# Antibody Fv against an Hpt domain-containing protein from *Thalassospira*

Target, Hpt domain-containing protein: MNASINMNSFQSKIAALRERYAEQTSEKIDFIVSTWSRYCETPNRDDFEVLLMEVHRISGTAKTYGFPRLGEMACDLEKLLIDEGVANPSAKALSIIDQLKDYSADEDEGFEA

Starting antibody Fv, heavy and light chains each numbered sequentially from their first residue: VH: EVKLEESGGGLVQPGGSMKLSCAASGFPFRYVYIDWVRQSPEKGLEWVAEISSPSGDYAIHYAESVKGRFTVSRDDSKSSVYLQMNSLRAEDTGIYYCSGAVRAYWGQGTLVTVSA VL: QVVLTQSPGIMSASPGEKVTITCSASSSVNNMYWFQQKPGTSPKLWIYSTSQLASGVPARFRGSGSGTSYSLTISRMEAEDAATYYCQQNDDNTITFGGGTKLEIK

The predicted pose of the binder on its target:
Amino acid sequence: MNASINMNSFQSKIAALRERYAEQTSEKIDFIVSTWSRYCETPNRDDFEVLLMEVHRISGTAKTYGFPRLGEMACDLEKLLIDEGVANPSAKALSIIDQLKDYSADEDEGFEA
Amino acid sequence: EVKLEESGGGLVQPGGSMKLSCAASGFPFRYVYIDWVRQSPEKGLEWVAEISSPSGDYAIHYAESVKGRFTVSRDDSKSSVYLQMNSLRAEDTGIYYCSGAVRAYWGQGTLVTVSA
Amino acid sequence: QVVLTQSPGIMSASPGEKVTITCSASSSVNNMYWFQQKPGTSPKLWIYSTSQLASGVPARFRGSGSGTSYSLTISRMEAEDAATYYCQQNDDNTITFGGGTKLEIK
């Protein structure tokens, strides 16, 4: 086994992980947006905690998988969830939610065609 | 990645004491409630204790079967929760999990065996 | 405390079959939670607040119910759905679990 074979196998595994992450992005965003909507309508502990955890997970992983815009939006939303709590979403939080609704992994600056 | 890791389990005699630890990483720990849940073949899943976040004023609740014998605490600076277990009984035997965020995340568990 | 009774205790289903697991509470509760557990792994939150799918849970799953009667439904059984499912309630600052329903694939 030589170094070029090991490097190709390693890059192939990374690409597969990145592709799987991108395929799940639409569902993750749908979860965040729908949970946010319920949370704003009727604040409750359950929606807050599951929303915070999903946003946190994306904030901690998206840049590493090649989706830095998604990661930045999630990081900003996480900070707002922590700082503002619940009762009235700020214009800043609503703007991030709108950007998430329009997000495409294909258009993220870390994405490679 | 979110990680919860329990430690401190082992073999102990009835009437003995043991302290379990749960270390969290990749987790907005200080903003979520943390639970201890145990599992045994005879009783299945059994909630043990819950400790809230600052927003819940660090409220603590215990299952009736462990009140007065178990104490839960948290150290947000270390992202850790602890379960002090005293006056242990055979029925306390099981795998002890910590879990958080509406029990969405669970560690792999630590085995506690209370046997003569 | 609230006792949760799951039914059936064990069941089998063929791929594509509709599956319904029930959870009966000894007194009225506000919400029901469901967990999936496969052998050798920790439980996973599957459904919270009665009807909300946890992140990553397939859309073929549905939670429903109120009062003392709750259910988890799989519209079309898949092999990966074979697992033990537990219901859980958290009224009055106490948490109790059902005894579990083992779902097997035929």
């Amino acid at each position: 086994m030589n170094a070029s074979i090991n490097m190709n196998s390693f890059q192939s595994k990374i690409a597969a992980l990145r592709e799987r992450y991108a395929e799940q992005t639409s569902e993750k965003i749908d979860f965040i947006v729908s949970t946010w909507s319920r949370y704003c309508e009727t604040p409750n502990r359950d929606d807050f905690e599951v929303l915070l955890m999903e946003v946190h997970r994306i904030s901690g992983t998206a840049k590493t998988y090649g989706f830095p815009r998604l990661g930045e939006m999630a990081c900003d939303l996480e900070k707002l969830l922590i700082d503002e709590g619940v009762a009235n979403p700020s214009a800043k939080a609503l703007s991030i939610i709108d950007q998430l609704k329009d997000y495409s992994a294909d258009e993220d600056e870390g994405f490679e065609a | 990645e979110v990680k919860l890791e329990e430690s401190g389990g082992g073999l102990v005699q009835p009437g003995g004491s043991m302290k379990l630890s749960c270390a969290a990483s990749g987790f907005p720990f200080r903003y979520v409630y943390i639970d201890w849940v145990r599992q045994s073949p005879e009783k299945g899943l059994e909630w043990v204790a819950e400790i809230s976040s600052p927003s819940g004023d660090y409220a603590i609740h215990y299952a009736e079967s462990v009140k007065g014998r178990f104490t839960v605490s948290r150290d947000d600076s270390k992202s850790s929760v602890y379960l002090q277990m005293n006056s242990l009984r055979a029925e306390d035997t099981g795998i002890y999990y910590c879990s958080g965020a509406v029990r969405a995340y669970w560690g792999q568990g630590t085995l506690v065996t209370v046997s003569a | 405390q609230v006792v949760l009774t799951q039914s059936p205790g064990i069941m089998s289903a063929s791929p594509g079959e509709k599956v319904t697991i029930t959870c009966s509470a000894s007194s009225s509760v506000n919400n029901m939670y469901w967990f999936q557990q496969k052998p050798g792994t920790s439980p996973k939150l599957w459904i919270y607040s009665t009807s909300q799918l946890a992140s990553g849970v397939p859309a073929r799953f549905r939670g429903s119910g109120s009062g003392t009667s709750y259910s988890l439904t799989i519209s079309r059984m898949e092999a990966e759905d074979a697992a033990t499912y537990y219901c859980q309630q958290n009224d009055d600052n106490t948490i109790t679990f059902g005894g579990g329903t083992k779902l097997e694939i035929k």

Every structure and every binding effect described here comes from computation, not from laboratory measurement.

## Round 1: heavy P28S, heavy A101N

With P28S in CDR-H1 and A101N in CDR-H3, the antibody was predicted to bind worse than the parent sequence, which stayed unchanged. Heavy P28 had packed against target L52, M53 and H56, while A101 sat on M53. S28 held no lasting contact, N101 only grazed E49 and M53, and the whole pose differed. Small polar side chains probably suit this greasy patch around M53 poorly.

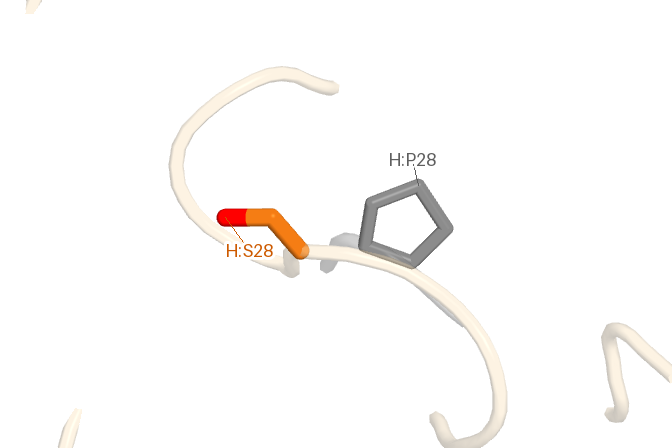
Heavy P28S, with the old side chain in gray and the new one in orange; no target residue is close enough to be drawn in its blue. Only one of the repeated predictions is pictured each time, with dashes for its possible hydrogen bonds; the text follows the consensus of the predictions, so the two can differ.

## Round 2: heavy E50P, heavy Y105F, light S49A

Replacements E50P (CDR-H2), Y105F (CDR-H3) and light S49A (CDR-L2) gave a variant predicted to bind worse, so none was kept. Heavy E50 had formed a salt bridge with target R45, which P50 could not. F105 still packed on M53 and R57 but lost the tyrosine's hydrogen bond to R57, and light A49 lost the serine's bond to D46. A new light N90 bond to D46 did not make up for this. The likely common thread is lost polar and charged pairing.

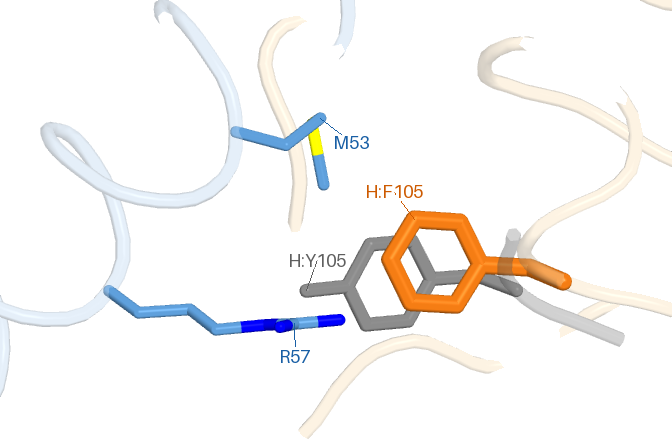
Heavy Y105F beside target M53 and R57.

## Round 3: heavy G26H, heavy P28Q, light Y48D

G26H and P28Q in CDR-H1, joined by light Y48D in the framework, were predicted to bind far worse; the parent sequence stood. Light Y48 had hydrogen-bonded to target R38 and D47 and packed on D46 and V50. Heavy G26 had offered a backbone hydrogen bond to H56. The model could not settle on a binding arrangement for the variant, so its new contacts cannot be read. One plausible factor is that D48 put a negative charge beside target D46 and D47.

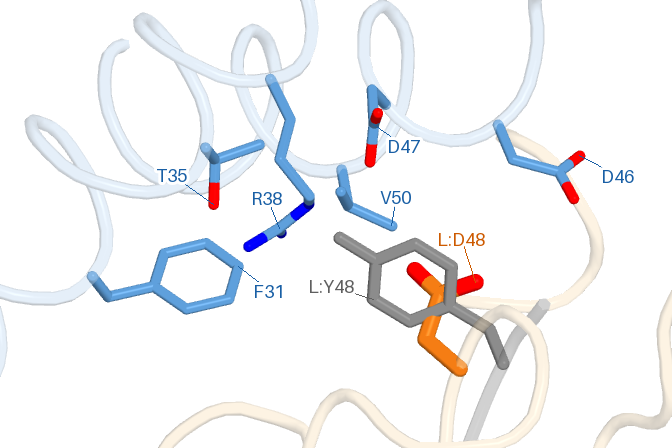
Light Y48D, laid onto the earlier design's pose, with target F31, T35, R38, D46, D47 and V50.

## Round 4: heavy A101Q, light Y48S, light S55E

Heavy A101Q, light Y48S and light S55E (CDR-L2) together were predicted to bind far worse, and the parent sequence was retained. Light S55 had packed on target F31 and hydrogen-bonded to E54. Again the predicted placement was too uncertain to compare contacts. S48 is much smaller than tyrosine and has no ring, while E55 would bring a negative charge towards E54; either may have hurt.

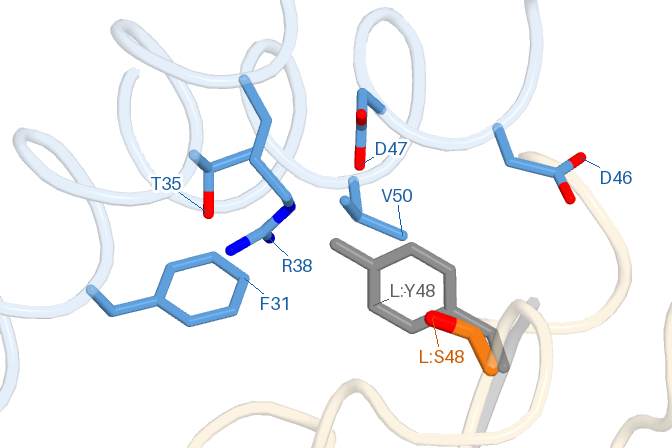
Light Y48S, laid onto the earlier design's pose, with target F31, T35, R38, D46, D47 and V50.

## Round 5: heavy V32M, heavy R103Y, heavy Y105M, light S55G

This set, V32M in CDR-H1, R103Y and Y105M in CDR-H3, and light S55G, was predicted to bind worse and was dropped. M32 reached more of the target than V32 had, touching L52 and M53 as well as E49. Y103 removed a positive charge that had sat near target R45, but made no steady contact itself. M105 kept M53 and lost R57, and light G55 lost the bond to E54. The extra greasy contact was probably outweighed by the missing hydrogen bonds.

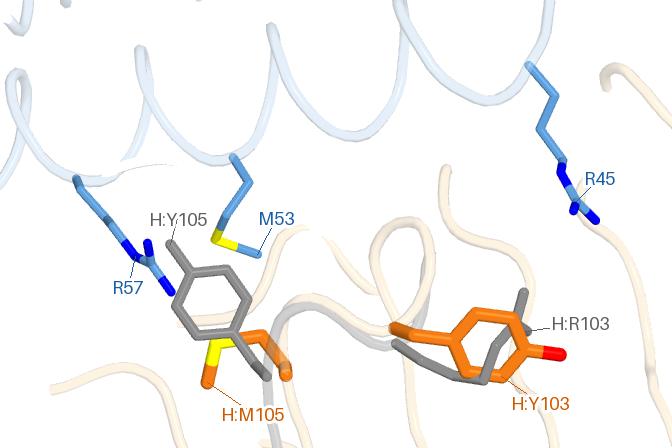
Heavy Y105M and R103Y near target R45, M53 and R57.

## Round 6: heavy G26R, heavy Y33L, light Y48I, light S49D

Heavy G26R and Y33L, both in CDR-H1, plus light Y48I and S49D, were predicted to bind far worse, leaving the parent sequence in place. Heavy Y33 had packed on target R45 and made a backbone hydrogen bond to E49, and light S49 had bonded to D46. No reliable arrangement emerged for the variant. I48 cannot hydrogen-bond through its side chain, and D49 would face the like charge of D46, so both are suspects.

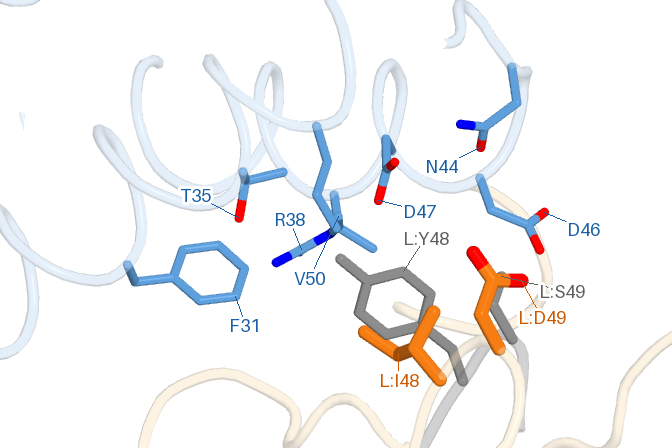
Light Y48I and S49D, laid onto the earlier design's pose, with target F31, T35, R38, N44, D46, D47 and V50.

## Round 7: heavy P28K, heavy Y31V, heavy Y105N, light Y48L

Replacing heavy P28 with lysine, Y31 with valine, Y105 with asparagine and light Y48 with leucine produced a variant predicted to bind far worse; nothing carried forward. Heavy Y31 had packed on target I82. The model was again unsure where the antibody sat. Two aromatic rings in the heavy chain and one in the light chain were lost at once, which may explain much of the drop, though no single change can be blamed.

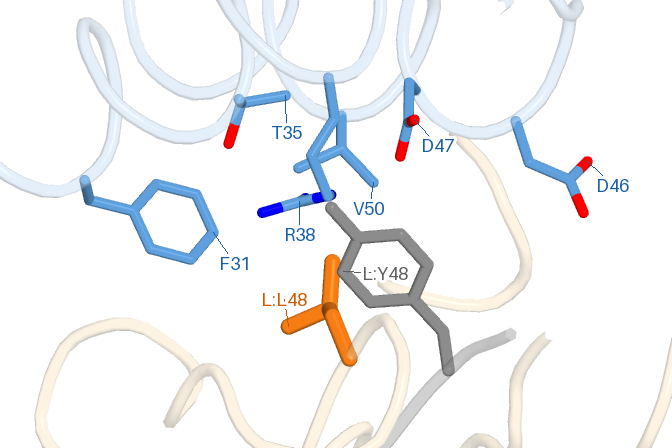
Light Y48L with target F31, T35, R38, D46, D47 and V50.

## Round 8: heavy Y33H, heavy I34M, heavy A101V, light Q52N

Heavy Y33H, I34M and A101V with light Q52N (CDR-L2) were predicted to bind better, and all four entered the parent sequence. H33 kept the backbone hydrogen bond to target E49 and added hydrogen bonds to R45 and E49. V101 packed on E49 as well as M53, whereas A101 had reached only M53. Heavy S52 gained a bond to R45. M34 touched nothing steadily, and light N52 kept its packing on R38 but not the hydrogen bond. The larger, greasy V101 and the polar H33 probably helped, but their shares cannot be separated.

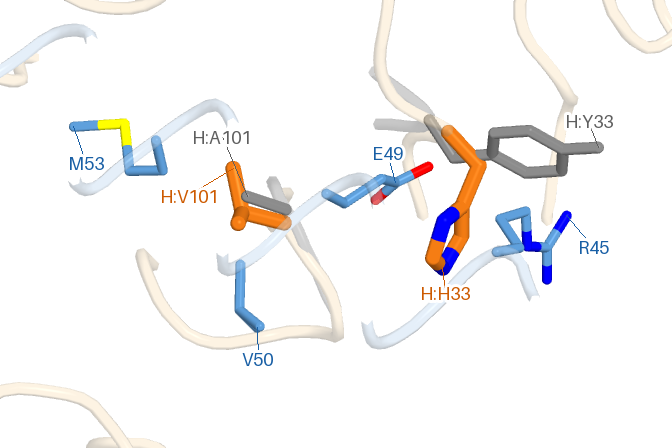
Heavy Y33H and A101V with target R45, E49, V50 and M53.

## Round 9: heavy Y31F, heavy S52G, heavy Y105L

Y31F, S52G (CDR-H2) and Y105L, all heavy, were predicted to bind about as well as the parent sequence, which was kept. F31 packed on target L52 and I82 just as Y31 had, suggesting that the ring matters more there than the hydroxyl. G52 gave up the bond to R45, and L105 lost the bond to R57 and only brushed M53 and R57. The contacts do not show why these losses cost so little.

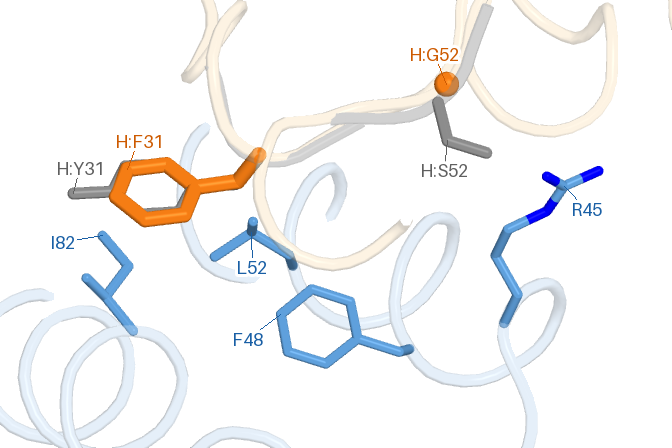
Heavy Y31F and S52G with target R45, F48, L52 and I82.

## Round 10: heavy F27Q, heavy E50D, light A54M

F27Q in CDR-H1, E50D in CDR-H2 and A54M in light CDR-L2 were predicted to bind far worse, so the parent sequence remained. D50 preserved the salt bridge with target R45, and M54 newly packed on M53. Q27, however, lost the packing F27 had made on M53. The pose shifted, and heavy P28 let go of L52 and H56. Swapping an aromatic side chain for a polar one at 27 is a reasonable suspect.

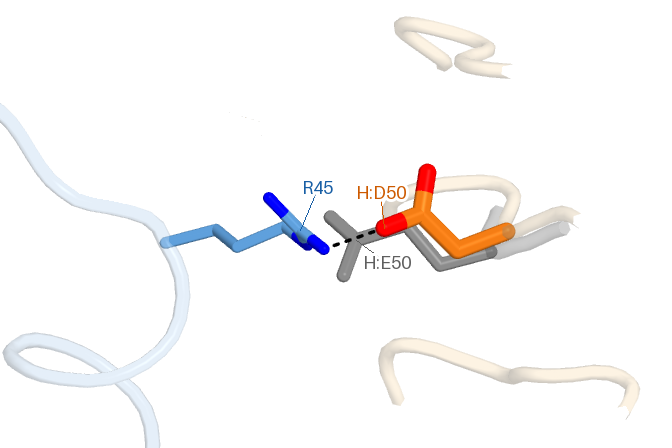
Heavy E50D with target R45.

## Round 11: heavy Y31F, heavy H33N, heavy V101I, light N52R

Heavy Y31F, H33N and V101I with light N52R were predicted to bind far worse, and the parent sequence did not change. No dependable pose was found, so contacts offer no direct account. Since Y31F had been tolerated in other company, attention falls on the rest. R52 would place a positive charge near target R38, a likely source of repulsion.

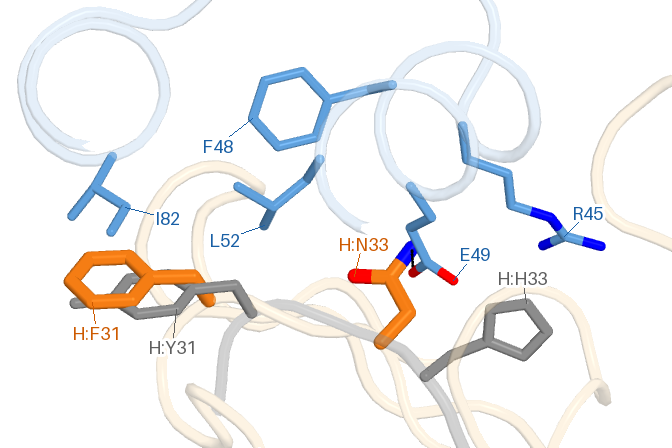
Heavy H33N and Y31F with target R45, F48, E49, L52 and I82.

## Round 12: heavy H33N, heavy S53P, heavy D57G

H33N, together with S53P and D57G in CDR-H2, was predicted to leave binding roughly level, and the parent sequence was kept. N33 held only the backbone hydrogen bond to target E49. The E50 salt bridge and the S52 bond, both to R45, disappeared, while the backbones of Y31 and V102 gained bonds to R45 and E49. Those gains may have offset the losses. P53 only skimmed R45, and G57 touched nothing steadily.

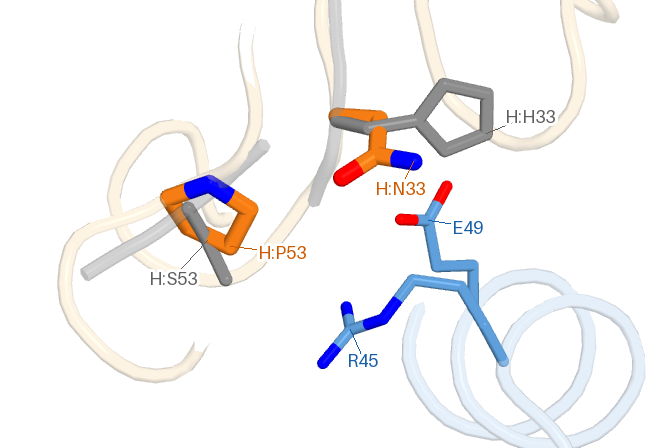
Heavy H33N and S53P with target R45 and E49.

## Round 13: heavy H33Y, heavy S53P

Heavy H33Y and S53P were predicted to bind better, and both joined the parent sequence. Y33 packed on target R45 and kept the backbone bond to E49, but lost histidine's other hydrogen bonds. The S52 bond to R45 also went, V102 recovered its backbone bond to E49, and P53 made no steady contact. These contacts do not clearly explain the gain.

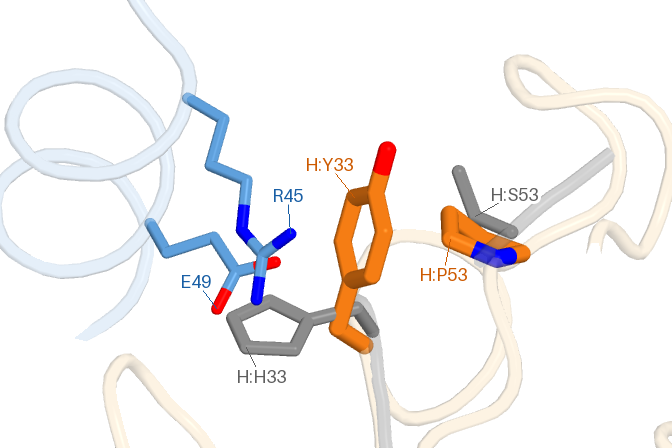
Heavy H33Y and S53P with target R45 and E49.

## Round 14: heavy P28N, heavy V32N

P28N and V32N, both in CDR-H1, were predicted to bind far worse, and the parent sequence stood. N28 lost the packing on target L52 and H56, and N32 barely met E49. The pose shifted, taking F27 off M53 and Y31 off L52. A new salt bridge from heavy D35 to R45 did not compensate. Two polar side chains in place of greasy ones probably weakened this face.

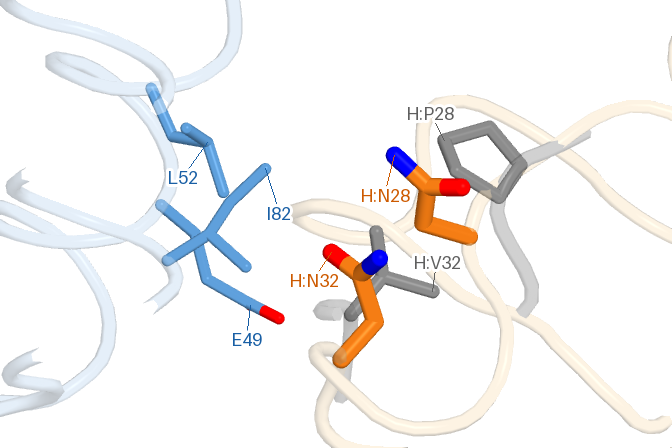
Heavy P28N and V32N with target E49, L52 and I82.

## Round 15: heavy Y33H, light N31K, light A54L

Heavy Y33H with light N31K (CDR-L1) and A54L (CDR-L2) was predicted to bind better, and all three passed into the parent sequence. H33 restored the hydrogen bonds to target R45 and E49 while keeping its packing and backbone bond. K31 came only marginally close to D46. L54 packed on V50, where A54 had merely grazed F31; a larger greasy side chain plausibly suits that spot. The gain belongs to the set, not to any one member.

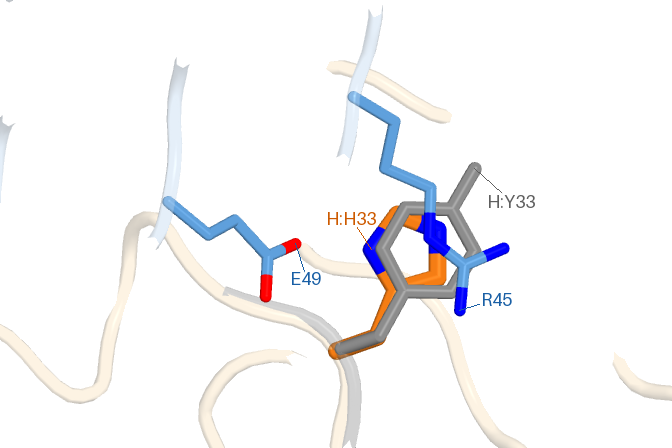
Heavy Y33H with target R45 and E49.

## Round 16: heavy H33F, heavy V101T, heavy R103H, light N52M

Heavy H33F, V101T and R103H with light N52M were predicted to bind far worse, so the parent sequence was unchanged. F33 packed on target R45 and E49 but could not make histidine's side-chain hydrogen bonds. T101 still packed on E49, V50 and M53, and M52 on R38. Light Y48 lost its bond to R38, and S49 its bond to D46. Lost polar contacts probably contributed, though they hardly seem enough for so large a drop.

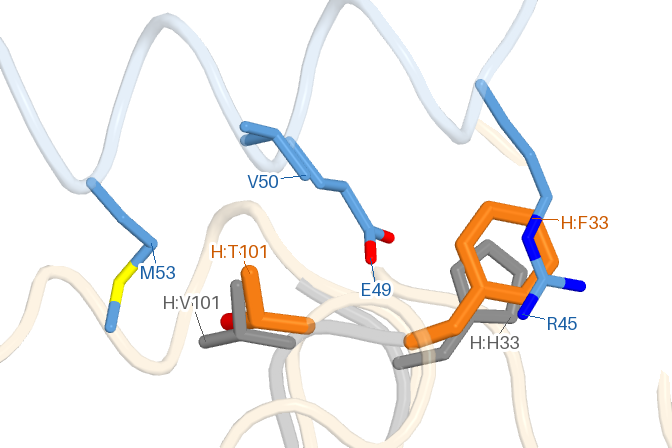
Heavy V101T and H33F with target R45, E49, V50 and M53.

## The best design

The best design was the parent sequence from Round 15, predicted to bind far better than the start. It carries heavy Y33H, I34M, S53P and A101V, and light N31K, Q52N and A54L: VH: EVKLEESGGGLVQPGGSMKLSCAASGFPFRYVHMDWVRQSPEKGLEWVAEISPPSGDYAIHYAESVKGRFTVSRDDSKSSVYLQMNSLRAEDTGIYYCSGVVRAYWGQGTLVTVSA VL: QVVLTQSPGIMSASPGEKVTITCSASSSVNKMYWFQQKPGTSPKLWIYSTSNLLSGVPARFRGSGSGTSYSLTISRMEAEDAATYYCQQNDDNTITFGGGTKLEIK

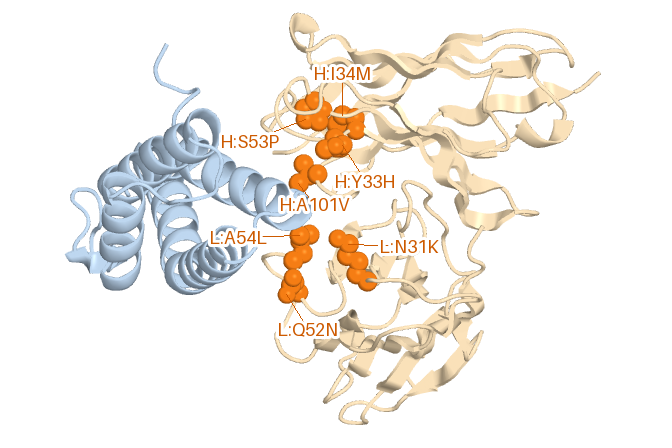
The whole complex, target in pale blue and binder in pale orange, with the side chains that differ from the start as orange spheres.

## What this target wants from a binder

The predictions favor a greasy heavy-chain surface against target L52, M53 and I82. Heavy F27 and P28 are best left alone: every variant with a polar or charged replacement there did worse. Position 31 seems to want an aromatic ring, and V32 is safer kept. At 101, valine appeared in every improved design, while asparagine, glutamine, isoleucine and threonine all came with losses, always in company.

Around target R45 and E49, the predictions favor heavy E50, whose negative charge pairs with R45; even aspartate, which kept that pairing, arrived in a much poorer set. Position 33 accepted histidine or tyrosine, and asparagine once held level, but leucine and phenylalanine came with large losses. Heavy Y105 can bond to R57 and pack on M53. Phenylalanine, methionine and asparagine there accompanied losses, though leucine did not.

On the light chain, Y48 looks like the anchor, bonding to target R38 and D47. Aspartate, serine, isoleucine and leucine all coincided with large losses, though never alone. Small, polar S49 and S55 are worth keeping for their bonds to D46 and E54. Asparagine is favored at 52, and leucine at 54, where methionine fared badly in a mixed set. What to avoid, then, is polar side chains on the greasy face, added negative charge near D46, D47 and E54, and added positive charge near R38.